# A nanobody against a DUF4288 domain-containing protein

The target is a DUF4288 domain-containing protein from Bacteroidota.

Target sequence: MTKLPEGMNWYLAKLVYQIVTGEGRHMPQFDIQYRLIRAEDTSWALEKAQILGKMGETSFSNVKNELVRWKFLAVEDISRIASLDDGEQVYGQIVEPGDPGEYVAMTRAKARRILEARAIGE

Starting nanobody, numbered sequentially along the chain: EVQLVESGGGLVQAGGSLRLFCAASGFTLGDFAIAWLRQAPGKRREWVALIKTDGSTAYADSVKDRFTISRDNAKNTVSLQMNSLKPEDTAIYFCARFDVYDLELWGQGTQVTVSS

Co-folded model of the target and the binder:
């Protein structure tokens, strides 16, 4: 049971890795991971997130005998979670994209794909 | 009964070296990732070095190439070799156990003071 002790808070940390294959000749890929962290304050939550990011670095050889590496870039965001109840906000981000119209179109396209997947899997 | 105990701290001149030890009782150190952290007066805790279960290591940029973390499974200890010490390295140093379940276990700390 992961009961939250007195004086502790929940945080959501956004960890970003770059996936490097071979000598970097492939299209770069990125892995975005979100981690729940217990901590007394944001400063410690950030430090724990950095440790977890370094712990998550890994590598293996693919079928072409090329080394594939998860290189930890940073904790891109960390935010306190006020409550872990139904409907409560656990993450929020304000963005100012360079092309707002394209952002809106992309958002709607992603939302539509969720609905289409549900209709197919019914 | 499960404990981490740091030792080896002390006063050292800038440019000098010091070796810290972290001894575990009640569990096998090699089964967990172990980190060294430090806290200077009035500052936040910051991580310094990490050794993973597979033996791979990582360091904070501020200590890279000066500090070396290592593990001795036979003695159930982790050590931190600190070379080219600077006054900015003055802090209480802690070892901590982390694992997949995000458990934290801390030692009491050992003081390192670097005089200029």
């Amino acid at each position: 049971m992961t009961k939250l002790p007195e004086g502790m808070n929940w945080y959501l940390a956004k960890l970003v890795y770059q996936i490097v294959t071979g000598e970097g000749r492939h299209m770069p890929q990125f892995d975005i991971q979100y981690r729940l962290i217990r901590a007394e304050d944001t400063s410690w939550a950030l430090e724990k997130a950095q440790i977890l990011g370094k712990m998550g670095e890994t590598s293996f050889s693919n079928v072409k005998n090329e080394l594939v590496r998860w290189k930890f870039l940073a904790v891109e965001d960390i935010s306190r979670i006020a409550s872990l109840d139904d409907g409560e906000q656990v993450y929020g981000q304000i963005v100012e994209p360079g092309d707002p119209g394209e952002y809106v179109a992309m958002t709607r396209a992603k939302a539509r794909r969720i609905l289409e997947a549900r209709a197919i899997g019914e | 009964e499960v404990q981490l105990v740091e030792s080896g701290g002390g006063l050292v001149q800038a440019g000098g070296s010091l070796r810290l030890f972290c001894a575990a009782s009640g569990f096998t150190l090699g089964d967990f990732a172990i980190a060294w952290l430090r806290q200077a007066p009035g500052k936040r805790r910051e991580w310094v070095a990490l050794i993973k279960t597979d033996g791979s290591t990582a360091y904070a940029d501020s200590v890279k190439d000066r500090f070396t973390i290592s593990r001795d499974n036979a003695k159930n200890t982790v050590s931190l070799q600190m070379n080219s010490l600077k006054p900015e390295d003055t802090a209480i140093y802690f070892c901590a156990r982390f694992d997949v379940y995000d458990l934290e276990l801390w030692g009491q700390g050992t003081q390192v003071t670097v005089s200029s």

Nothing here was measured: all structures and outcomes are computed predictions.

## The CDR3 loop

The first variant has glycine in place of the binder's Val100, which makes no steady contact with the target. Against the starting design, the predicted outcome is a gain, and this variant becomes the incumbent, the best design so far. Gly100 only grazes the target's Met55, but the binder's neighbouring Tyr101 now rests on the target's Arg35. Removing a branched side chain may let the loop settle differently.

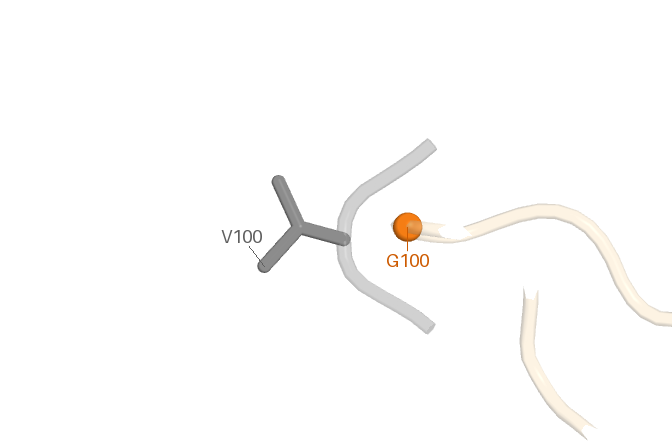
Glycine in place of Val100, with no target residue near enough to draw; in the close-ups, old side chains are gray, new ones orange and target residues blue. In every panel, a dashed line is a polar contact in that particular model; the discussion ignores those that don't recur across predictions.

Next comes tryptophan in place of Tyr101, which lies against the target's Arg35, Leu52 and Met55. This binder is predicted to be comparable to the incumbent, which stays. Tryptophan touches the same residues, and the binder's Arg45 gains a salt bridge to the target's Glu40. Either aromatic ring seems adequate here.

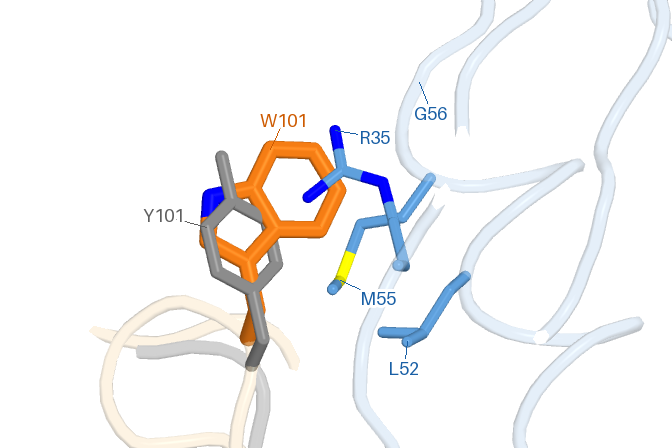
Tryptophan in place of Tyr101, with the target's Arg35, Leu52 and Met55.

## Around the target's Met55

One variant combines glycine in place of Ala33, asparagine in place of Lys52 and aspartate in place of Tyr101. In CDR1, Ala33 grazes the target's Met55. In CDR2, Lys52 lies on that methionine and hydrogen-bonds to the target's backbone at Lys54, Met55 and Glu57, while Tyr101 covers the patch just described. The combination is predicted to lower affinity.

Gly33 still grazes the methionine, but Asn52 keeps only the backbone bond to Met55. Asp101 pairs with the target's Arg35 and loses Met55, and the bridge from binder Arg45 to target Glu40 reappears. The new salt bridges may not repay the lost hydrogen bonds and packing, though no replacement can be blamed individually.

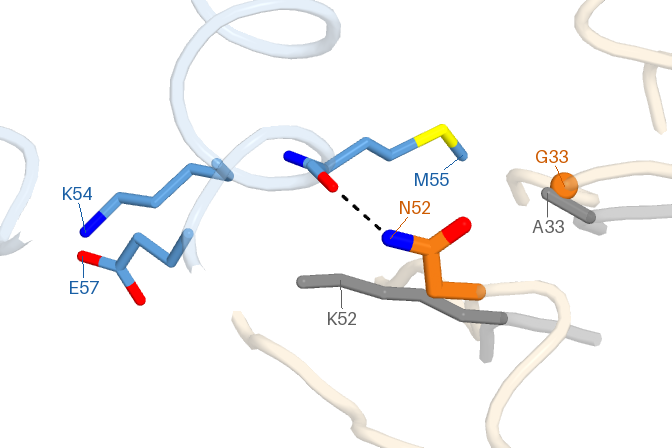
Asparagine in place of Lys52 and glycine in place of Ala33, with the target's Lys54, Met55 and Glu57.

Phenylalanine in place of Ala33 puts a ring where a methyl group just reaches the target's Met55. The modelled bond with the target is far weaker than the incumbent's. No reliable binding arrangement emerges, and the likely cause is a lack of room.

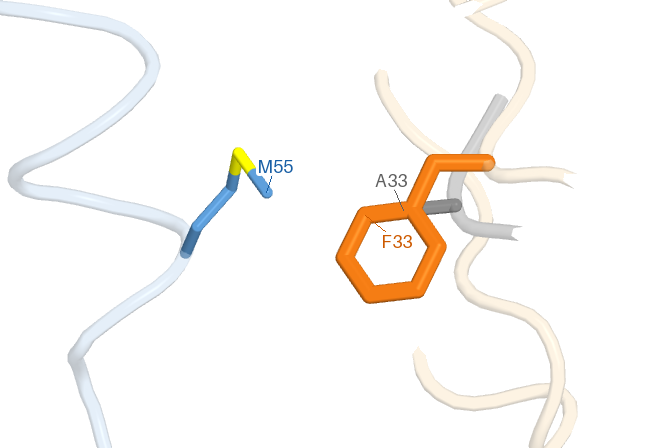
Phenylalanine in place of Ala33, with the target's Met55.

The next variant has phenylalanine in place of the binder's Ile51, which has no steady target contact, and tryptophan in place of Phe98, a CDR3 residue resting on the target's Ile51 and Met55. The predicted effect on binding is favorable, and both replacements enter the incumbent.

Phe51 stays off the target, while Trp98 extends to the target's Leu52 and the binder's Asp102 packs against the target's Lys48. The binder's Lys52 loses its backbone bond to the target's Glu57, and Tyr101 leaves the target's Arg35 and Leu52. Broader coverage of the nonpolar helix face could explain the gain, but this pair does not isolate it.

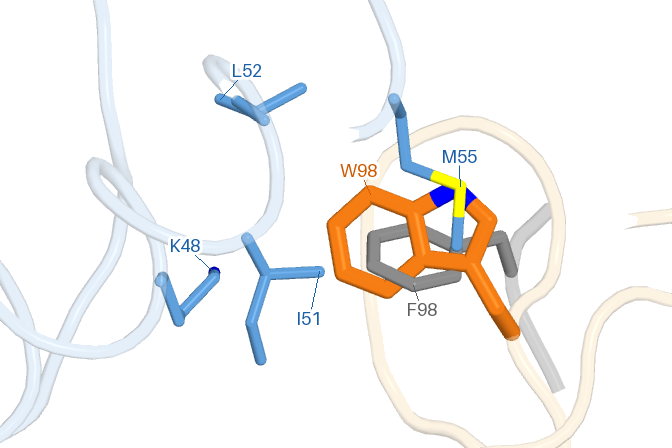
Tryptophan in place of Phe98, with the target's Lys48, Ile51, Leu52 and Met55.

Asparagine in place of Leu50 alters a CDR2 side chain that lies against the target's Ile51, Lys54 and Met55. Taken alone, this variant is expected to bind far less tightly than the incumbent. It cannot be placed on the target with confidence. Leucine suits the nonpolar surface formed by isoleucine, methionine and the stem of lysine, where an amide would probably shed water without finding hydrogen-bond partners.

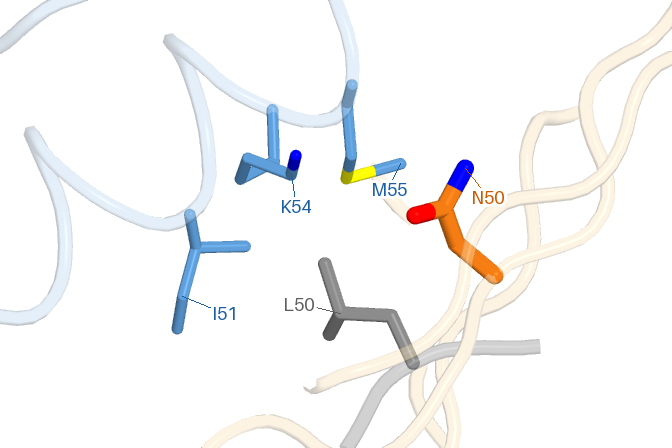
Asparagine in place of Leu50, with the target's Ile51, Lys54 and Met55.

Glycine in place of Ala33 returns, now with valine in place of Tyr59 in CDR2 and aspartate in place of Glu104 in CDR3. Of the old residues, only Ala33 steadily touches the target, at Met55. The computed outcome is a gain, and the incumbent takes all three.

Gly33 merely brushes the methionine, and Val59 and Asp104 make no steady contact. The binder's Leu50 loses the target's Ile51, and its Ala58 eases away from the target's Lys54. These contacts do not explain the improvement.

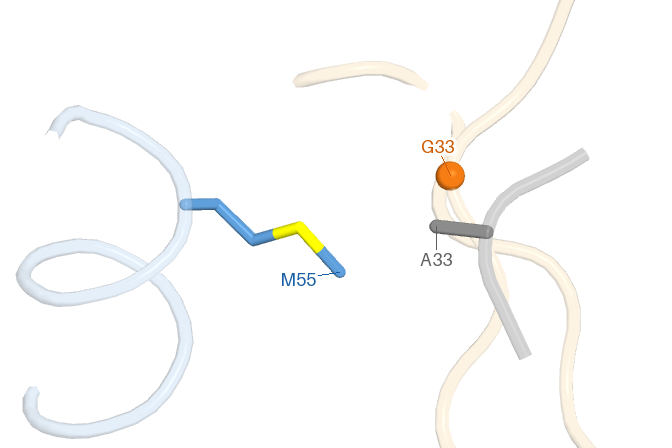
Glycine in place of Ala33, with the target's Met55.

## Along the target helix, from Trp44 to the loop beyond

Glutamine in place of Ala58 accompanies tyrosine in place of Leu103. The alanine, in CDR2, grazes the target's Lys54, and the leucine, in CDR3, rests on the target's Trp44. This binder is predicted to be weaker than the incumbent.

Gln58 packs against the lysine, Tyr103 touches the target's Trp44 and Ile51, and the binder's Leu50 regains that isoleucine. However, the framework's Leu37 loses the target's Trp44. The larger ring may disturb the fit around this tryptophan, although the glutamine could also be responsible.

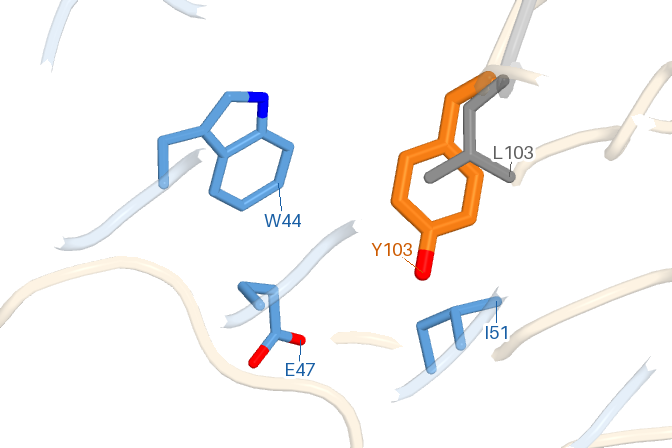
Tyrosine in place of Leu103, with the target's Trp44, Glu47 and Ile51.

Another variant has tyrosine in place of Lys52 and glutamate in place of Asp102. The incumbent's Lys52 hydrogen-bonds to the backbone of the target's Lys54, lies on its Met55 and forms a salt bridge with its Glu57. Asp102 pairs with the target's Lys48. The variant is predicted to be affinity-lowering.

Tyr52 keeps the backbone bond and packs on the target's Lys54 and Met55, but offers Glu57 only a neutral hydrogen bond. Glu102 bridges to both Arg38 and Lys48 of the target. The lost charge pair at position 52 may matter, or the longer acid may cost more to immobilize.

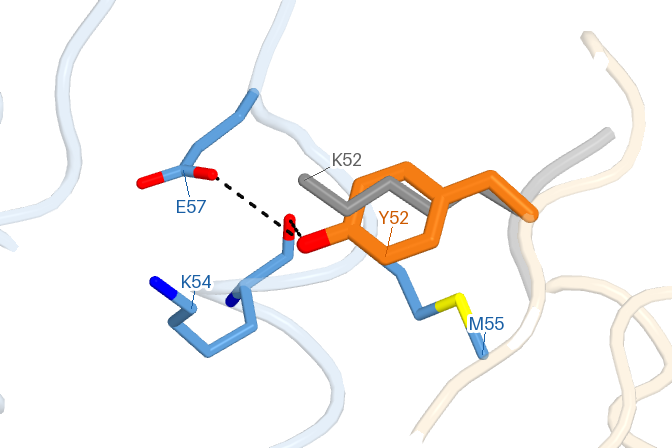
Tyrosine in place of Lys52, with the target's Lys54, Met55 and Glu57.

Valine in place of Leu50 and isoleucine in place of Lys52 change two residues that both touch the target's Lys54 and Met55, the lysine also pairing with its Glu57. The modelled bond is weaker than the incumbent's. Val50 reaches only the methionine. Ile52 touches the target's Lys54 and Met55 but can form neither a side-chain hydrogen bond nor a salt bridge. Although the binder's Ala58 returns to the target's Lys54, shorter reach and lost polar contacts plausibly outweigh this.

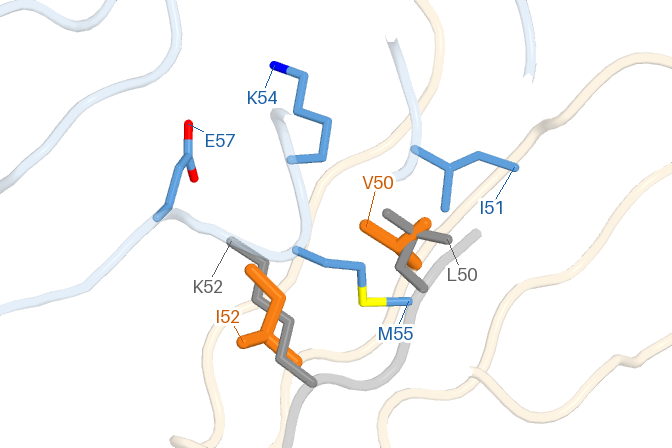
Isoleucine in place of Lys52 and valine in place of Leu50, with the target's Ile51, Lys54, Met55 and Glu57.

Glutamate in place of Lys52 reverses the charge that pairs with the target's Glu57. It comes with asparagine in place of Asp54, a CDR2 residue without steady target contact. The predicted effect is neutral, and the incumbent stays.

Glu52 lies on the target's Lys54, close to the like charge of Glu57, while Asn54 hydrogen-bonds to the backbone of Glu57. The binder's Trp47 trades packing on the target's Lys54 for a hydrogen bond to its Gln50. Binder Leu50 and Ala58 regain target Ile51 and Lys54, respectively. These additions, and the removal of a nearby acid, may offset the repulsion, so lysine is not indispensable in every setting.

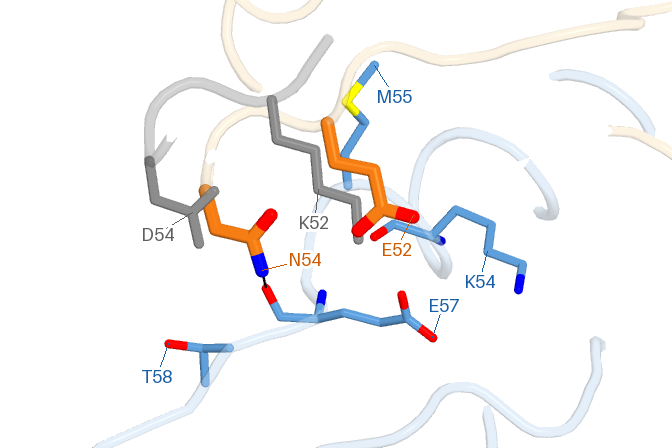
Glutamate in place of Lys52 and asparagine in place of Asp54, with the target's Lys54, Met55, Glu57 and Thr58.

## CDR1 and neighbouring loop positions

Valine in place of Ile34 shortens a CDR1 residue that only skims the target's Met55. By prediction, this variant may well bind as tightly as the incumbent, and it is not carried forward. Valine makes the same faint contact, so the missing methyl group apparently matters little.

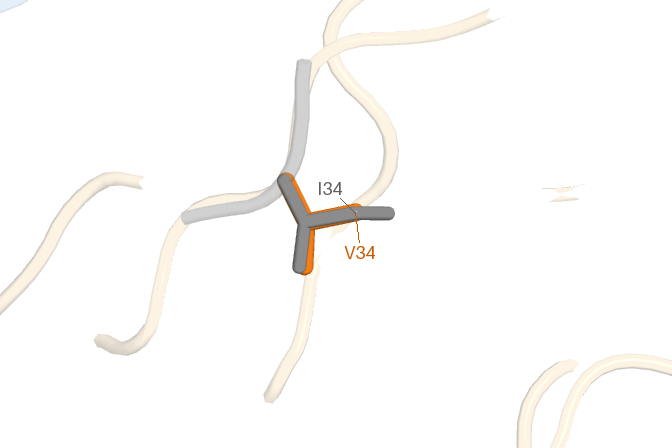
Valine in place of Ile34, with no target residue near enough to draw.

The same valine in place of Ile34 is then joined by tyrosine in place of Phe32, which has no steady target contact. The computed outcome is a wash, leaving the incumbent unchanged. Val34 again skims the target's Met55, and the added hydroxyl of Tyr32 finds no lasting partner on the target.

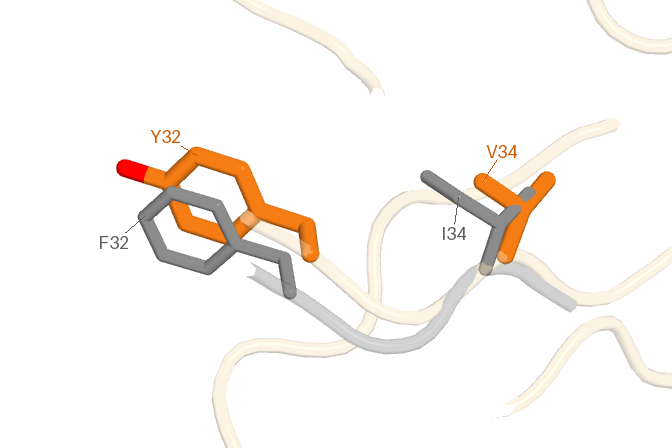
Valine in place of Ile34 and tyrosine in place of Phe32, with no target residue near enough to draw.

Tyrosine in place of Phe51 and tyrosine in place of Gly100 alter residues that graze the target's Met55 and Leu52, respectively. The predicted binder is comparable to the incumbent and is not adopted. Both contacts remain faint, and the framework's Arg44 loses the target's Ser43. Since position 100 accepts a ring here, the earlier gain may owe more to losing valine than to glycine's small size.

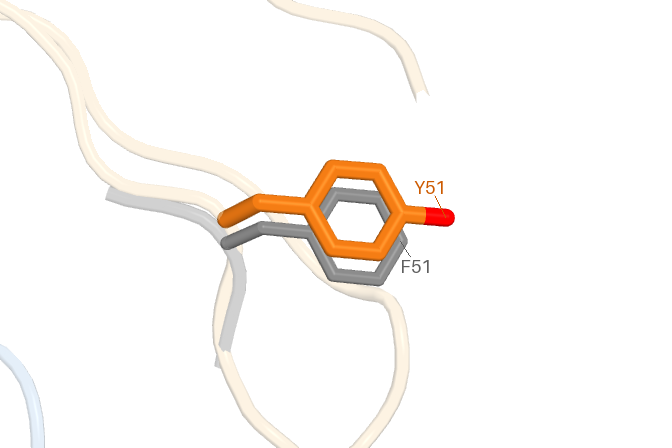
Tyrosine in place of Phe51, with no target residue near enough to draw.

Serine in place of Gly30, a CDR1 position without steady target contact, is paired with phenylalanine in place of Trp98, which covers the target's Ile51, Leu52 and Met55. The variant is predicted to preserve affinity, and the incumbent stands. Ser30 stays off the target, and Phe98 now covers the same residues as tryptophan. Either ring seems to serve, which cautions against crediting tryptophan alone for the earlier gain.

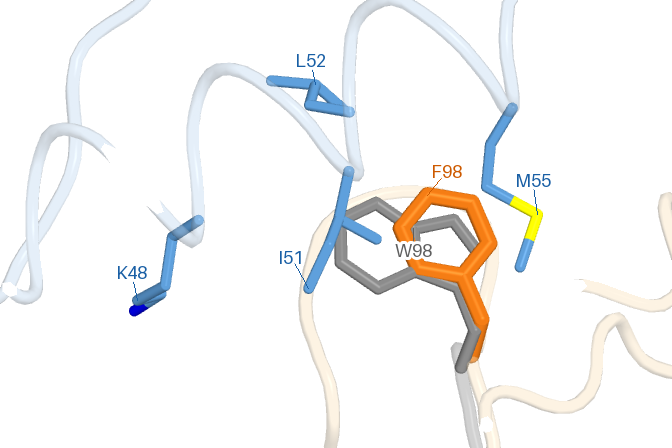
Phenylalanine in place of Trp98, with the target's Lys48, Ile51, Leu52 and Met55.

## CDR2 and the end of the target helix

Asparagine in place of Lys52 returns, with glutamate in place of Asp54. The lysine engages the target's Lys54, Met55 and Glu57, whereas the aspartate has no steady partner there. The modelled bond is far weaker than the incumbent's.

Asn52 retains only the packing on the target's Met55, and Glu54 makes no steady contact. The binder's Ala58 regains the target's Lys54, but nothing replaces the hydrogen bond or salt bridge. Losing both while keeping an acid at position 54 probably accounts for the drop.

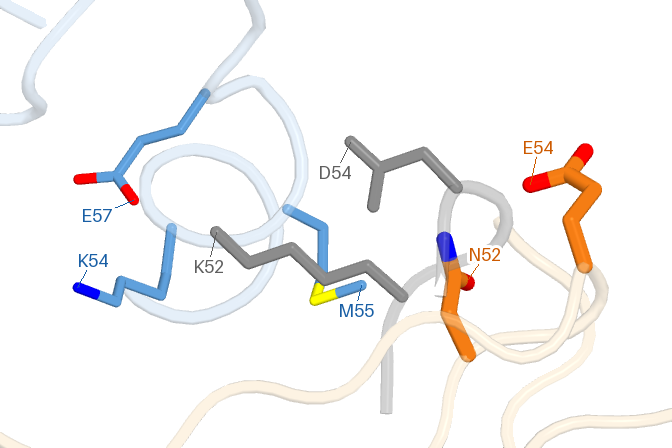
Asparagine in place of Lys52 and glutamate in place of Asp54, with the target's Lys54, Met55 and Glu57.

Asparagine in place of Leu50 is combined with glycine in place of Asp102. The leucine rests on the target's Lys54 and Met55, and the aspartate pairs with its Lys48. The predicted effect is severely detrimental, with no dependable placement on the target. Asn50 alone had a similar effect, so the cost of removing the salt bridge cannot be judged.

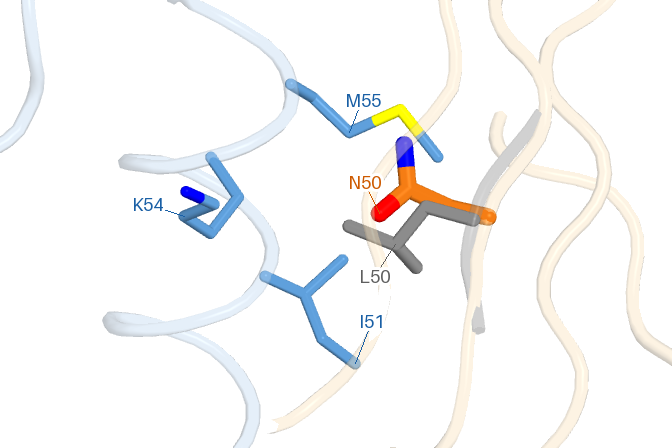
Asparagine in place of Leu50, overlaid on the incumbent's pose, with the target's Ile51, Lys54 and Met55.

Another variant has alanine in place of Ile34, valine in place of Leu50 and arginine in place of Leu103. Ile34 skims the target's Met55, Leu50 lies on its Lys54 and Met55, and Leu103 rests on its Trp44. This variant is expected to bind far less tightly than the incumbent, and its position on the target is uncertain. Shrinking two nonpolar side chains and charging a third may undermine both the binder's own packing and the interface, in unknown proportions.

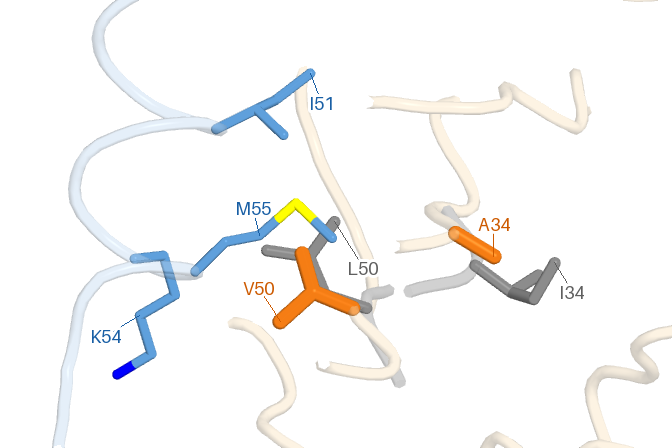
Valine in place of Leu50 and alanine in place of Ile34, with the target's Ile51, Lys54 and Met55.

Isoleucine in place of Leu50 comes with histidine in place of Lys52 and proline in place of Gly100. Leu50 and Lys52 both touch the target's Lys54 and Met55, the lysine also bridges to its Glu57, and Gly100 grazes its Leu52. The predicted outcome is a loss.

Ile50 adds the target's Ile51, and His52 hydrogen-bonds to the target's backbone at Met55 and Glu57 but forms no salt bridge. Pro100 remains peripheral. Binder Trp47 gains a hydrogen bond to target Gln50, and binder Ala58 regains target Lys54. The missing charge pair, altered branching or a stiffer CDR3 could each outweigh these additions.

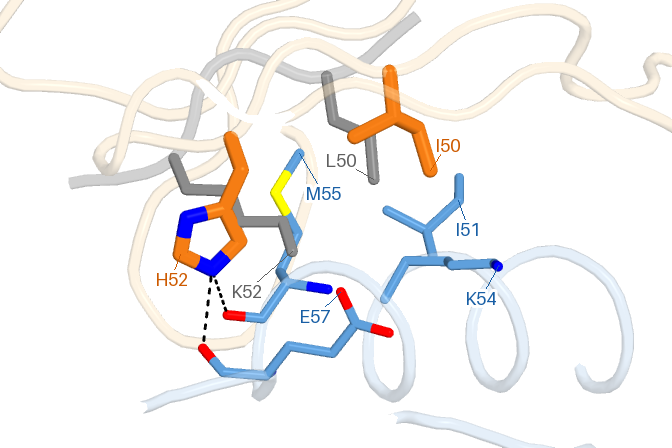
Histidine in place of Lys52 and isoleucine in place of Leu50, with the target's Ile51, Lys54, Met55 and Glu57.

## What this target wants from a binder

The best design overall carries Gly33, Phe51, Val59, Trp98, Gly100 and Asp104. It is predicted to bind far better than the starting nanobody, with moderate confidence in the modelled interface.

Final sequence: EVQLVESGGGLVQAGGSLRLFCAASGFTLGDFGIAWLRQAPGKRREWVALFKTDGSTAVADSVKDRFTISRDNAKNTVSLQMNSLKPEDTAIYFCARWDGYDLDLWGQGTQVTVSS

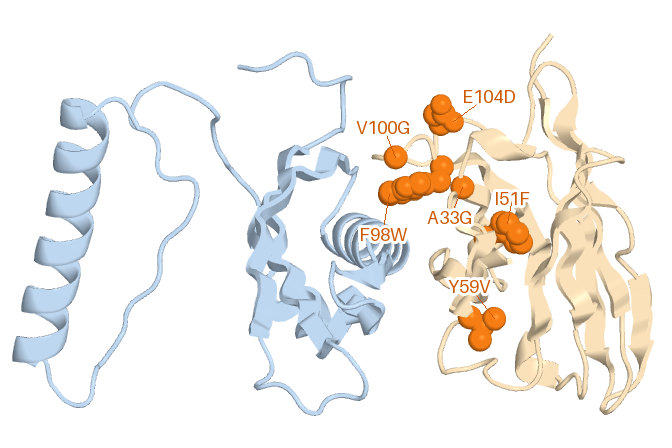
The final complex, with the target pale blue, the binder pale orange and side chains that differ from the start as orange spheres.

The predictions favor nonpolar coverage of the target helix, flanked by polar contacts. The binder's Leu37, Arg45, Leu103 and Trp106 gather around the target's Trp44, and its Arg44 touches the target's Ser43. The binder's Trp47 makes a backbone hydrogen bond to the target's Glu47 and rests on its Ile51 and Lys54. Apart from Leu103, these are framework positions that were never varied.

Near the target's Met55, the predictions favor leucine at binder position 50, an aromatic ring at 98 and a small residue at 33. Lysine at 52 suits the target's exposed backbone and Glu57, and its only replacement without a predicted loss came with Asn54. Aspartate at 102 complements the target's Lys48, though its contribution was never isolated.

The clearest things to avoid are bulk at binder position 33 and a polar amide at 50. Variants with valine or isoleucine at 50, or tyrosine or arginine at 103, also fare worse in the predictions, always alongside other replacements. Added contacts are an unreliable guide, since several variants gain them and are still predicted to bind less well.